The target is a YwqK family antitoxin from Verrucomicrobium, possibly a single domain of the full protein.

Target sequence: MISRNPFAQAAVLFLSAALFCSCEMEAKGRAALDRAGSPPAEDAVPGYQEVKVEIREDGLAYLPAAELPFTGDAVELHYDRTPPRLARRTPYVKGRRHGMTVSFTSGGKLREERTFEQGRPAFLVVYHGNGKKKYQYALNEKEVGEGPILRWYDNGVLWSEGQLDSEGRFHGEEKDYDREGRLMGHYVKEHGRLKEIRFETPEMMAERLHQESGKPSAEVIEAEASAQGP

Starting minibinder, 84 residues: MRRKYLRYNDLTFELQPKEGNDYVFLVRTENGNKYEYAARYDPDDDELYFIDDIPDALENVLSITFDGFMFGYFAGFELIEEDD

The predicted pose of the binder on its target:
């Protein structure tokens, strides 16, 4: 268990999140339907209304034509449905992201929660399509995952717990579990590389050795048993 | 165009978009073995559906690499970029 700030479990924010959230596949879809980026005025519907902000030279967010930095919720929409559905809601306080940014799929399912404190990123949660947590980690000043990382199966059982270095690579202890919560592997990694195996089930060993050798997993298990090695 | 790879547990991953919402994951080992896994992405459910049966642990890793390639969630991976 690693916590550098047990009350906040947070890292310092960098503004590179805009590039992080920009997806070339999403942009490709929008480009194919050029008019989809413009909300249809005749099709105005109940629910969310878009609230766009612009980042000015001072680095702060403003509503268009506003004189003061924005305080409120920016709202982005998915336009592939009628009525448009909420895509992202971003709280701002005096032009800086503050609070929880939430993002949704086109189908209206929660995808991501990203927390900011006066422009500083704190942590990220990503969800499975069924609404259960998929993975969660703290963010450092570069908006890169650093520190504890948790990952879950879609049934809500913990799949993996590990540690991340300042470049977002596994570093330190990692424990992996099956869907019943039973330990499958306990590893030590150094900057993304496996350095030590403290424990590993025969199934995990066979998968790792299969990947390394190309031999079928059953064949690897039989060979290892004959060699009577650890 | 720069090619992007993700490294995880001595495997490298590449995502190849196909028609519509179809994708192929190319997985390479350090020893030169290559594996391909075809999947369809459902943007409504935010779920991948693999065409072939694959082990749960690998499916989980592929799903997270998809998030990395598509949405920039790179935690736990080393991102590698090359010129074409």
């Amino acid at each position: 268990m690693i916590s550098r700030n047990p009350f906040a479990q947070a890292a310092v924010l960098f503004l590179s999140a805009a590039l992080f959230c920009s997806c070339e596949m999403e942009a490709k879809g929008r480009a194919a339907l050029d008019r989809a980026g413009s909300p249809p005025a005749e099709d105005a519907v109940p629910g969310y209304q878009e609230v766009k902000v612009e980042i000015r030279e001072d680095g702060l967010a403003y509503l268009p034509a506003a004189e003061l930095p924005f305080t409120g919720d920016a709202v982005e929409l998915h336009y592939d449905r009628t009525p448009p559905r909420l895509a992202r809601r971003t709280p701002y306080v005096k032009g800086r992201r503050h609070g929880m940014t939430v993002s949704f799929t086109s189908g209206g399912k929660l995808r991501e929660e990203r927390t900011f404190e006066q422009g500083r990123p704190a942590f990220l949660v990503v969800y499975h399509g069924n609404g259960k947590k998929k993975y969660q980690y703290a963010l450092n000043e570069k908006e890169v995952g650093e520190g504890p990382i948790l990952r879950w199966y879609d049934n809500g059982v913990l799949w993996s717990e590990g540690q991340l270095d300042s470049e977002g690579r596994f570093h330190g202890e990692e424990k992996d579990y099956d869907r019943e919560g039973r330990l499958m592997g306990h590893y030590v990694k150094e900057h993304g590389r496996l350095k030590e195996i403290r424990f590993e089930t025969p199934e995990m060993m066979a998968e790792r050795l299969h990947q390394e050798s190309g031999k079928p997993s059953a064949e690897v298990i039989e060979a290892e048993a004959s060699a009577q090695g650890p | 165009m720069r090619r992007k790879y993700l490294r995880y547990n001595d495997l490298t991953f590449e995502l190849q978009p196909k028609e519509g919402n179809d994708y192929v994951f190319l997985v390479r080992t350090e020893n030169g073995n290559k594996y391909e896994y075809a999947a369809r992405y459902d943007p409504d459910d935010d779920e991948l559906y693999f065409i072939d049966d694959i082990p749960d642990a690998l499916e989980n890793v592929l799903s997270i690499t998809f998030d990395g390639f598509m949405f920039g969630y790179f935690a736990g991976f080393e991102l590698i970029e090359e010129d074409d």

The site spans several target strands and their loops, with aromatic residues (Y135, Y137, W159, F170) set among basic ones (R111, K134, R151, R179). The binder meets it with a helix, loops and strands. Each candidate carries substitutions in the binder and is compared with the baseline, the best design so far. All structures and binding effects here are computed predictions, not experimental findings.

What happens to predicted binding if we go with R7Q, P17M and A75I? Binder R7 lies against the like-charged target R193, P17 has no lasting contact, and loop residue A75 rests on target Y137.

Result: It gets much weaker. I75 reaches target Y135, Y137 and I149, while Q7 and M17 make no lasting contact. The binder moves, and its L11 leaves target Q211. Isoleucine may be too bulky here, but the substitutions cannot be separated.

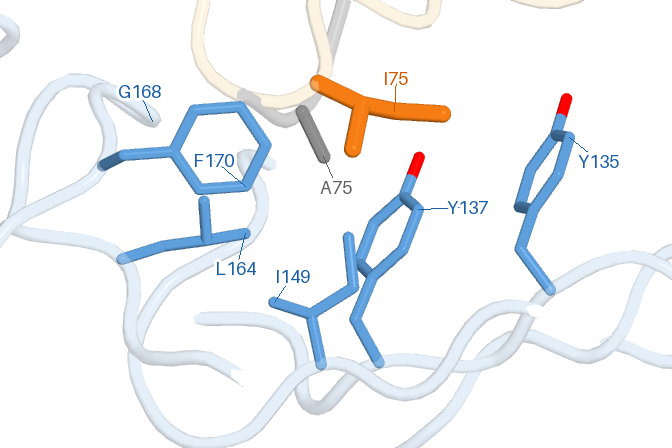
A75I near target Y135, Y137 and I149, with the old side chain gray, the new one orange and target residues blue. Here and below, any dashes link polar atoms that lie close in one sampled model; the text goes by what most predictions agree on, which may be fewer bonds.

Does the Y8F candidate show enhanced predicted affinity over the baseline? Binder Y8, on the first strand, hydrogen-bonds to target R151 and leans on F170.

Result: No, greatly diminished. The model cannot place the binder reliably. Phenylalanine lacks only the hydroxyl, so that group probably matters as a partner for the polar target residues nearby.

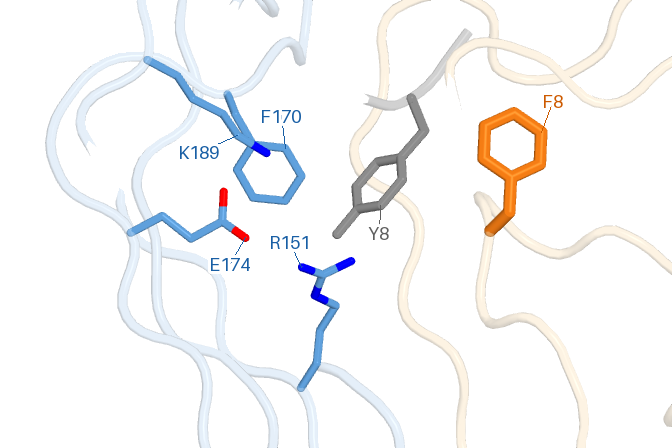
Y8F, laid onto the baseline's pose, with target R151, F170, E174 and K189.

Is the candidate with Y23N, I64L and F71I a weaker or stronger partner for the target? Binder Y23 makes no lasting contact. In the helix, I64 sits against target Y135, R151 and W159, and F71 against R111.

Result: Much weaker, the prediction suggests. L64 keeps the same neighbours and N23 stays free, but I71 only grazes R111. Binder D67 loses its packing against target Y135, while E47 gains a hydrogen bond to target H128. The helix may fit less well, though no single substitution can be blamed.

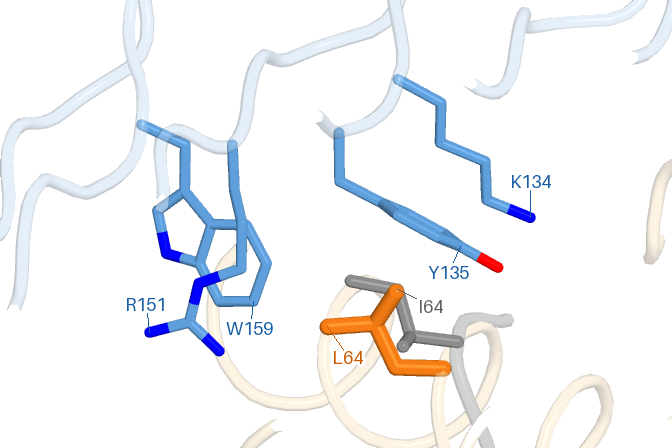
I64L with target K134, Y135, R151 and W159.

Would I64N make a stronger or a weaker binder? It puts a small amide where the helix's isoleucine meets target Y135, R151 and W159.

Result: Stronger, it seems from the prediction, and this candidate becomes the baseline. N64 still touches Y135 and W159 but no longer R151. With no new bond to explain the gain, one inference is that a polar group suits this charged neighbourhood better than a hydrocarbon.

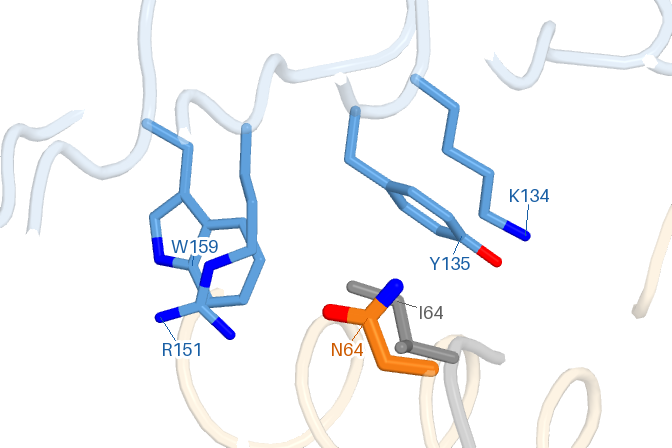
I64N with target K134, Y135, R151 and W159.

What's the likely effect of E30I, D46S and D56I? Each removes a binder salt bridge: E30 with target R193, D46 with R111, and D56 with R179. D46 also touches target T105, and D56 touches Y153.

Result: Likely a large loss in binding. No dependable bound arrangement emerges. Stripping several acids from a binder facing arginines is a plausible cause, but it does not show that each is needed.

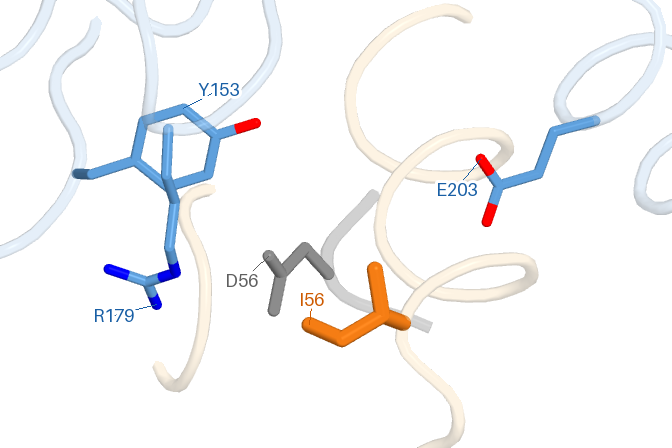
D56I, laid onto the baseline's pose, with target Y153, R179 and E203.

Is the I54V candidate predicted to bind less or more avidly than the baseline? Binder I54 lies in the loop before the helix, without a persistent target contact.

Result: About equally avidly, so the baseline stays. V54 also stays clear of the target. Binder D56 loses its salt bridge to target R179, which suggests that this pairing alone is not decisive.

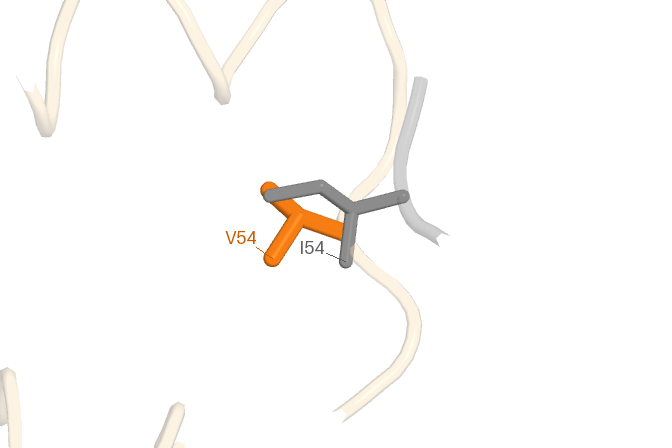
I54V, with no target residue close enough to draw.

What happens to modelled binding with D45E, P55Y and A75S? All lie in binder loops: D45 forms a salt bridge with target K109, P55 brushes E207, and A75 rests on Y137.

Result: It gets far weaker. The binder finds no reliable placement, so there are no new contacts to read. Losing the proline's rigidity could contribute, as could the longer acid or the polar serine.

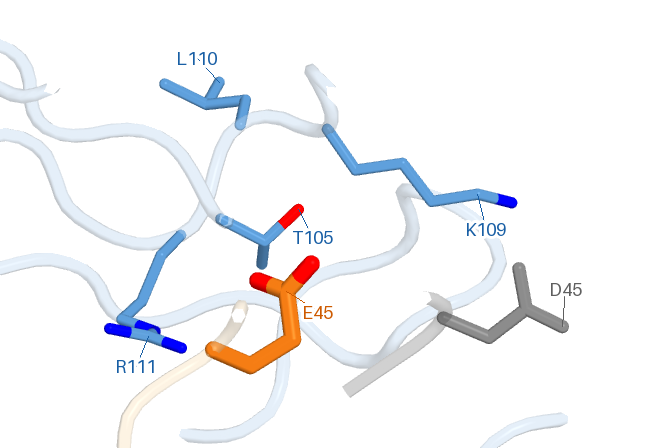
D45E, laid onto the baseline's pose, with target T105, K109, L110 and R111.

Does N60I enhance predicted affinity? Binder N60, in the helix, lies against the rings of target Y153 and W159.

Result: No, it is sharply diminished. I60 touches the same rings, so the contacts do not explain the loss. A branched hydrocarbon may fit worse than a flat amide; aromatic neighbours do not always call for a hydrophobic partner.

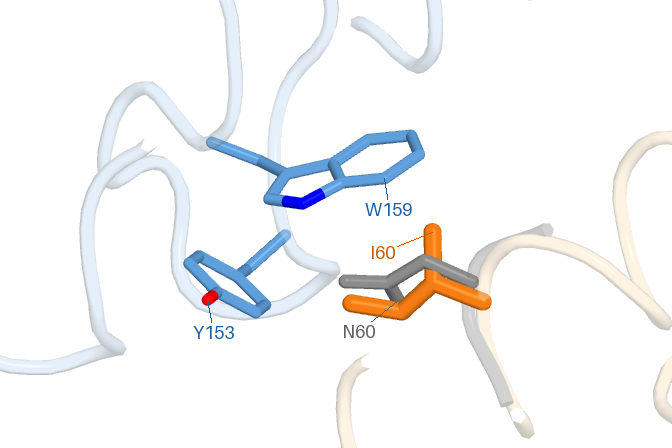
N60I with target Y153 and W159.

Is the D67I candidate a weaker or stronger partner? Binder D67, further along the helix, forms a salt bridge with target K134 and both hydrogen-bonds to and rests against Y135.

Result: Far weaker, it appears in the model. I67 only skims those residues, and binder Y73 loses its packing against target V126 and Y135. New contacts from binder D44 to target T105 and G107 do not compensate. Isoleucine offers neither charge nor a hydrogen-bond acceptor, which probably accounts for the drop.

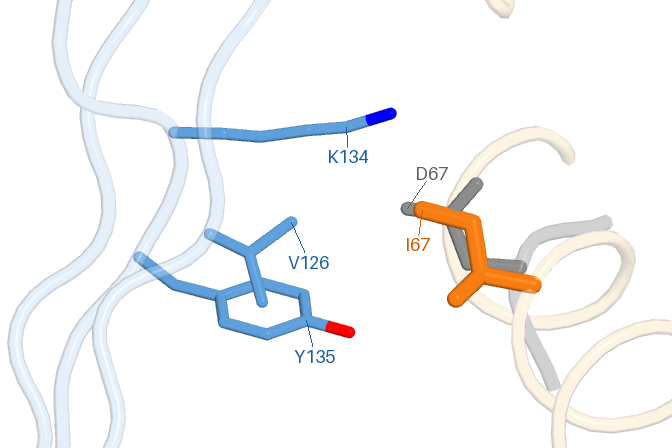
D67I with target V126, K134 and Y135.

Would F77M give a stronger or a weaker binder? Binder F77, on the last strand, only brushes target G168 and R169.

Result: Neither; it seems equivalent in the prediction. M77 lightly touches target G168 and F170. Binder A75 trades target Y137 for Y135, and Y8 recovers a hydrogen bond to R151 that the baseline lacks. Position 77 is probably too peripheral to matter much, and the baseline stands.

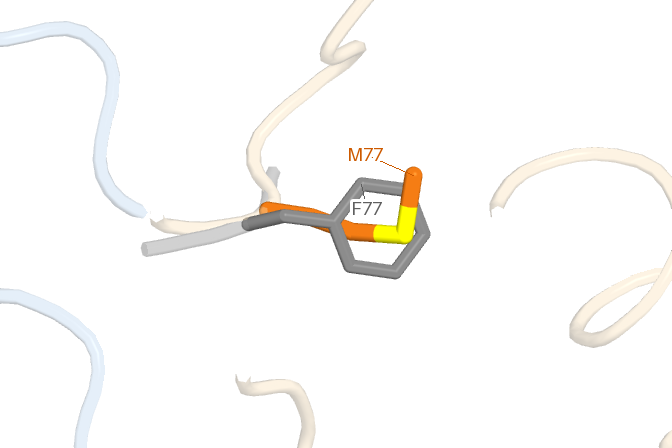
F77M, with no target residue near enough to show.

What's the likely effect of D67K? It reverses the charge of the binder aspartate that pairs with target K134 and hydrogen-bonds to Y135.

Result: Likely a steep loss in binding. Both bonds disappear, and K67 sits close to the equally positive K134. Together with D67I, this suggests that the target favors an acid here.

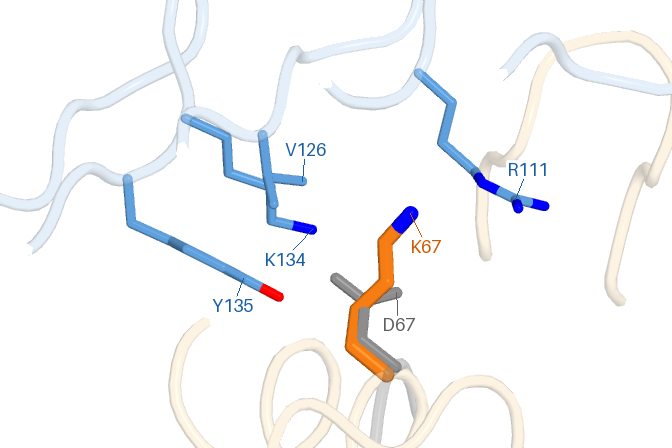
D67K with target R111, V126, K134 and Y135.

Is the F77Y candidate expected to bind less or more avidly? It adds a hydroxyl to the binder ring that skims target G168 and R169.

Result: About equally avidly, leaving the baseline in place. Y77 just grazes G168, and binder Y8 again bonds to target R151. As with methionine, the side chain seems to contribute little.

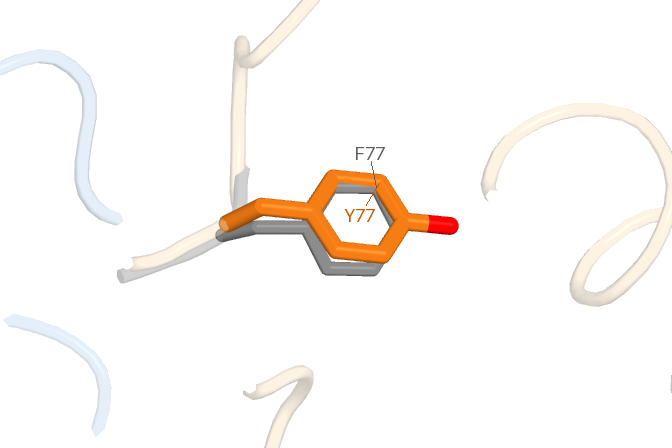
F77Y, with no target residue within drawing distance.

What happens to predicted binding if we go with E30D, D56E and D67E? Each keeps its charge but changes length. Binder E30 pairs with target R193, D56 pairs with R179 beside Y153, and D67 engages K134 and Y135.

Result: It weakens greatly. D30 loses its partner, whereas E56 and E67 keep theirs, and E67 adds a salt bridge to target R111. Binder Y8 and D44 gain hydrogen bonds, but S63 loses its bond to target K134, N60 leaves Y153, and D46 leaves T105. Reach probably matters as well as charge, though it is unclear at which position.

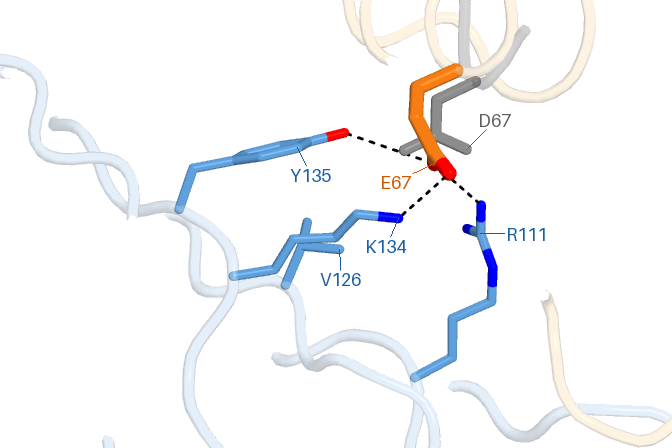
D67E with target R111, V126, K134 and Y135.

Does the candidate with N64S, F71L and Y73H show enhanced predicted affinity? Binder N64 touches target Y135 and W159, and F71 touches R111. Loop residue Y73 hydrogen-bonds to target E112 and nestles against L124, V126 and Y135.

Result: No, comparable, and the baseline is kept. S64 and L71 make only glancing contacts, while H73 hydrogen-bonds to both E112 and Y135. The binder repositions, leaving target Q211 and E212 and gaining contacts with E174, R208 and H210. These gains may offset the lost packing.

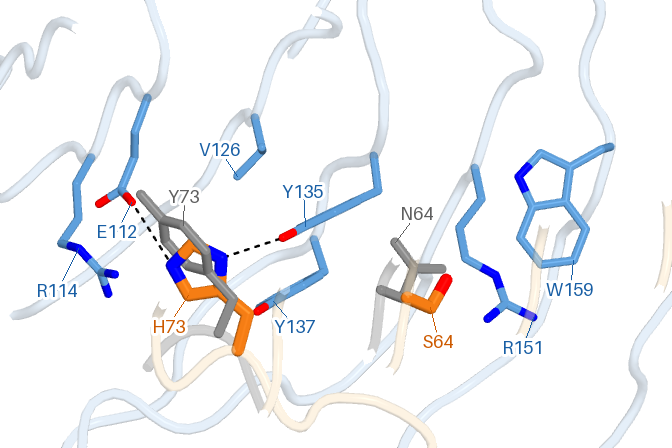
Y73H and N64S with target E112, V126, Y135, R151 and W159.

Is the P55S candidate a weaker or stronger partner? Binder P55, just before the helix, makes only slight contact with target E207.

Result: Much weaker, it appears from the model, which no longer settles on a bound arrangement. So slight a contact hardly explains this. Proline probably holds the loop in shape, a reading that also fits the candidate carrying P55Y.

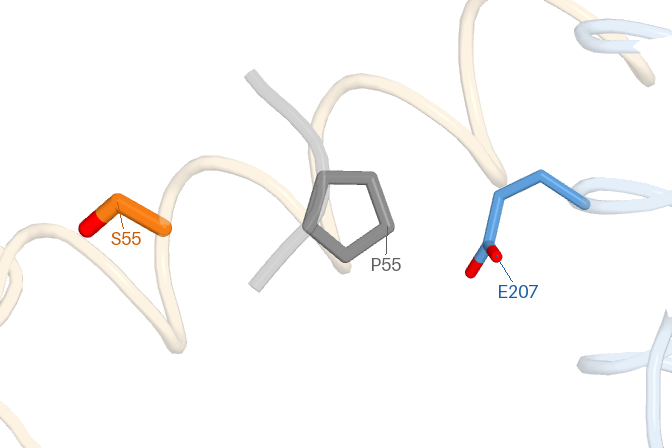
P55S, laid onto the baseline's pose, with target E207.

Would E47D, A57F and D67K make a stronger or a weaker binder? Binder E47, on a strand, hydrogen-bonds to the backbone of target G129. In the helix, A57 touches target M204, and D67 engages K134 and Y135.

Result: Far weaker, the prediction indicates. D47 keeps its bond and adds a salt bridge to K134, and F57 spreads across target W159, D176, M204 and E207. K67, however, retains only faint contacts, and the binder slides from target Q211 and E212 toward H210. D67K was damaging alone, so it may outweigh anything the others add.

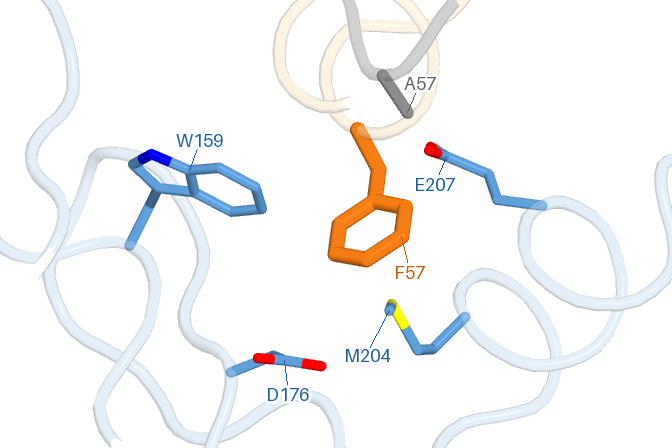
A57F with target W159, D176, M204 and E207.

What's the likely effect of D46G, D53P and E59K? Binder D46, on a strand, touches target T105 and forms a salt bridge with R111. Neither loop residue D53 nor helix residue E59 has a lasting target contact.

Result: Likely a gain in binding, and this candidate becomes the baseline. G46 gives up the salt bridge and only skims T105, P53 stays clear, and K59 brushes target D154. Binder L11 and V27 now lie against target H210 and Y8 bonds to R151, while T29 and N31 leave Q211 and E212. Glycine may ease a turn, proline may stiffen the loop, and lysine may suit the acidic D154, but none is tested alone.

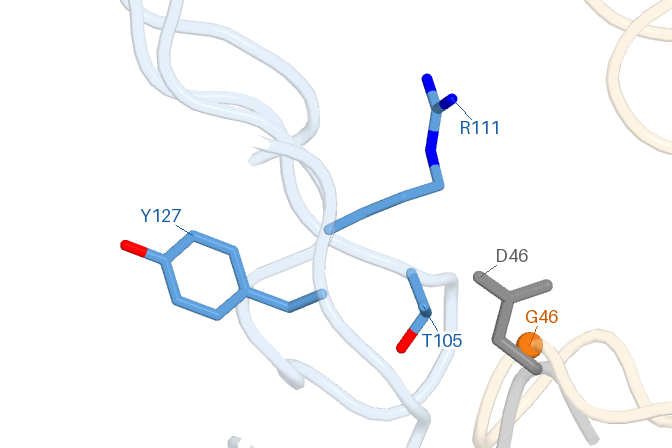
D46G with target T105, R111 and Y127.

That candidate is the best overall. It carries D46G, D53P, E59K and I64N, and is predicted to bind far better than the start, with a confidently modelled interface.

Final sequence: MRRKYLRYNDLTFELQPKEGNDYVFLVRTENGNKYEYAARYDPDDGELYFIDPIPDALKNVLSNTFDGFMFGYFAGFELIEEDD

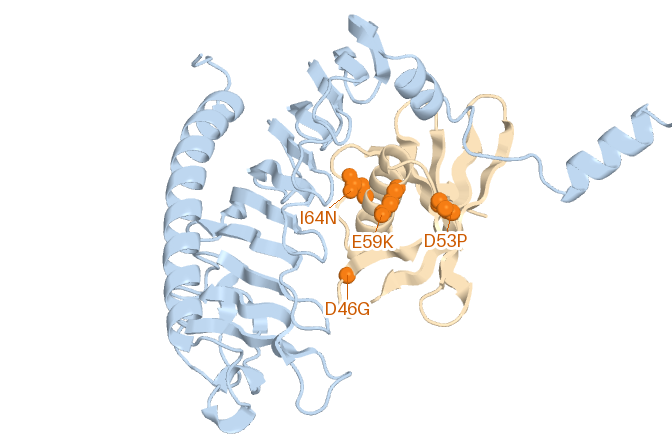
The final complex, with the target pale blue, the binder pale orange and side chains that differ from the start as orange spheres.

For this target, the predictions favor a binder helix that presents compact polar side chains: aspartate at 67 for target K134 and Y135, and asparagine at 60 and 64 against the rings of Y153, W159 and Y135. They also favor tyrosine at binder position 8, beside target R151 and F170, and proline at 55, probably for loop shape.

Around this core, the final model has binder D44 and D56 paired with target R81 and R179, Y73 hydrogen-bonded to E112, and L11, V27, Y35, Y37 and L58 gathered around H210. Binder positions 54 and 77 tolerate the similar residues tried, and the acid at 46 is dispensable, at least alongside D53P and E59K.

The predictions argue against isoleucine at binder positions 60, 64 or 67, a positive charge at 67, and removing the Y8 hydroxyl or the P55 ring. Removing or resizing several acids at once also fares poorly, and extra contacts alone are no assurance of better predicted binding.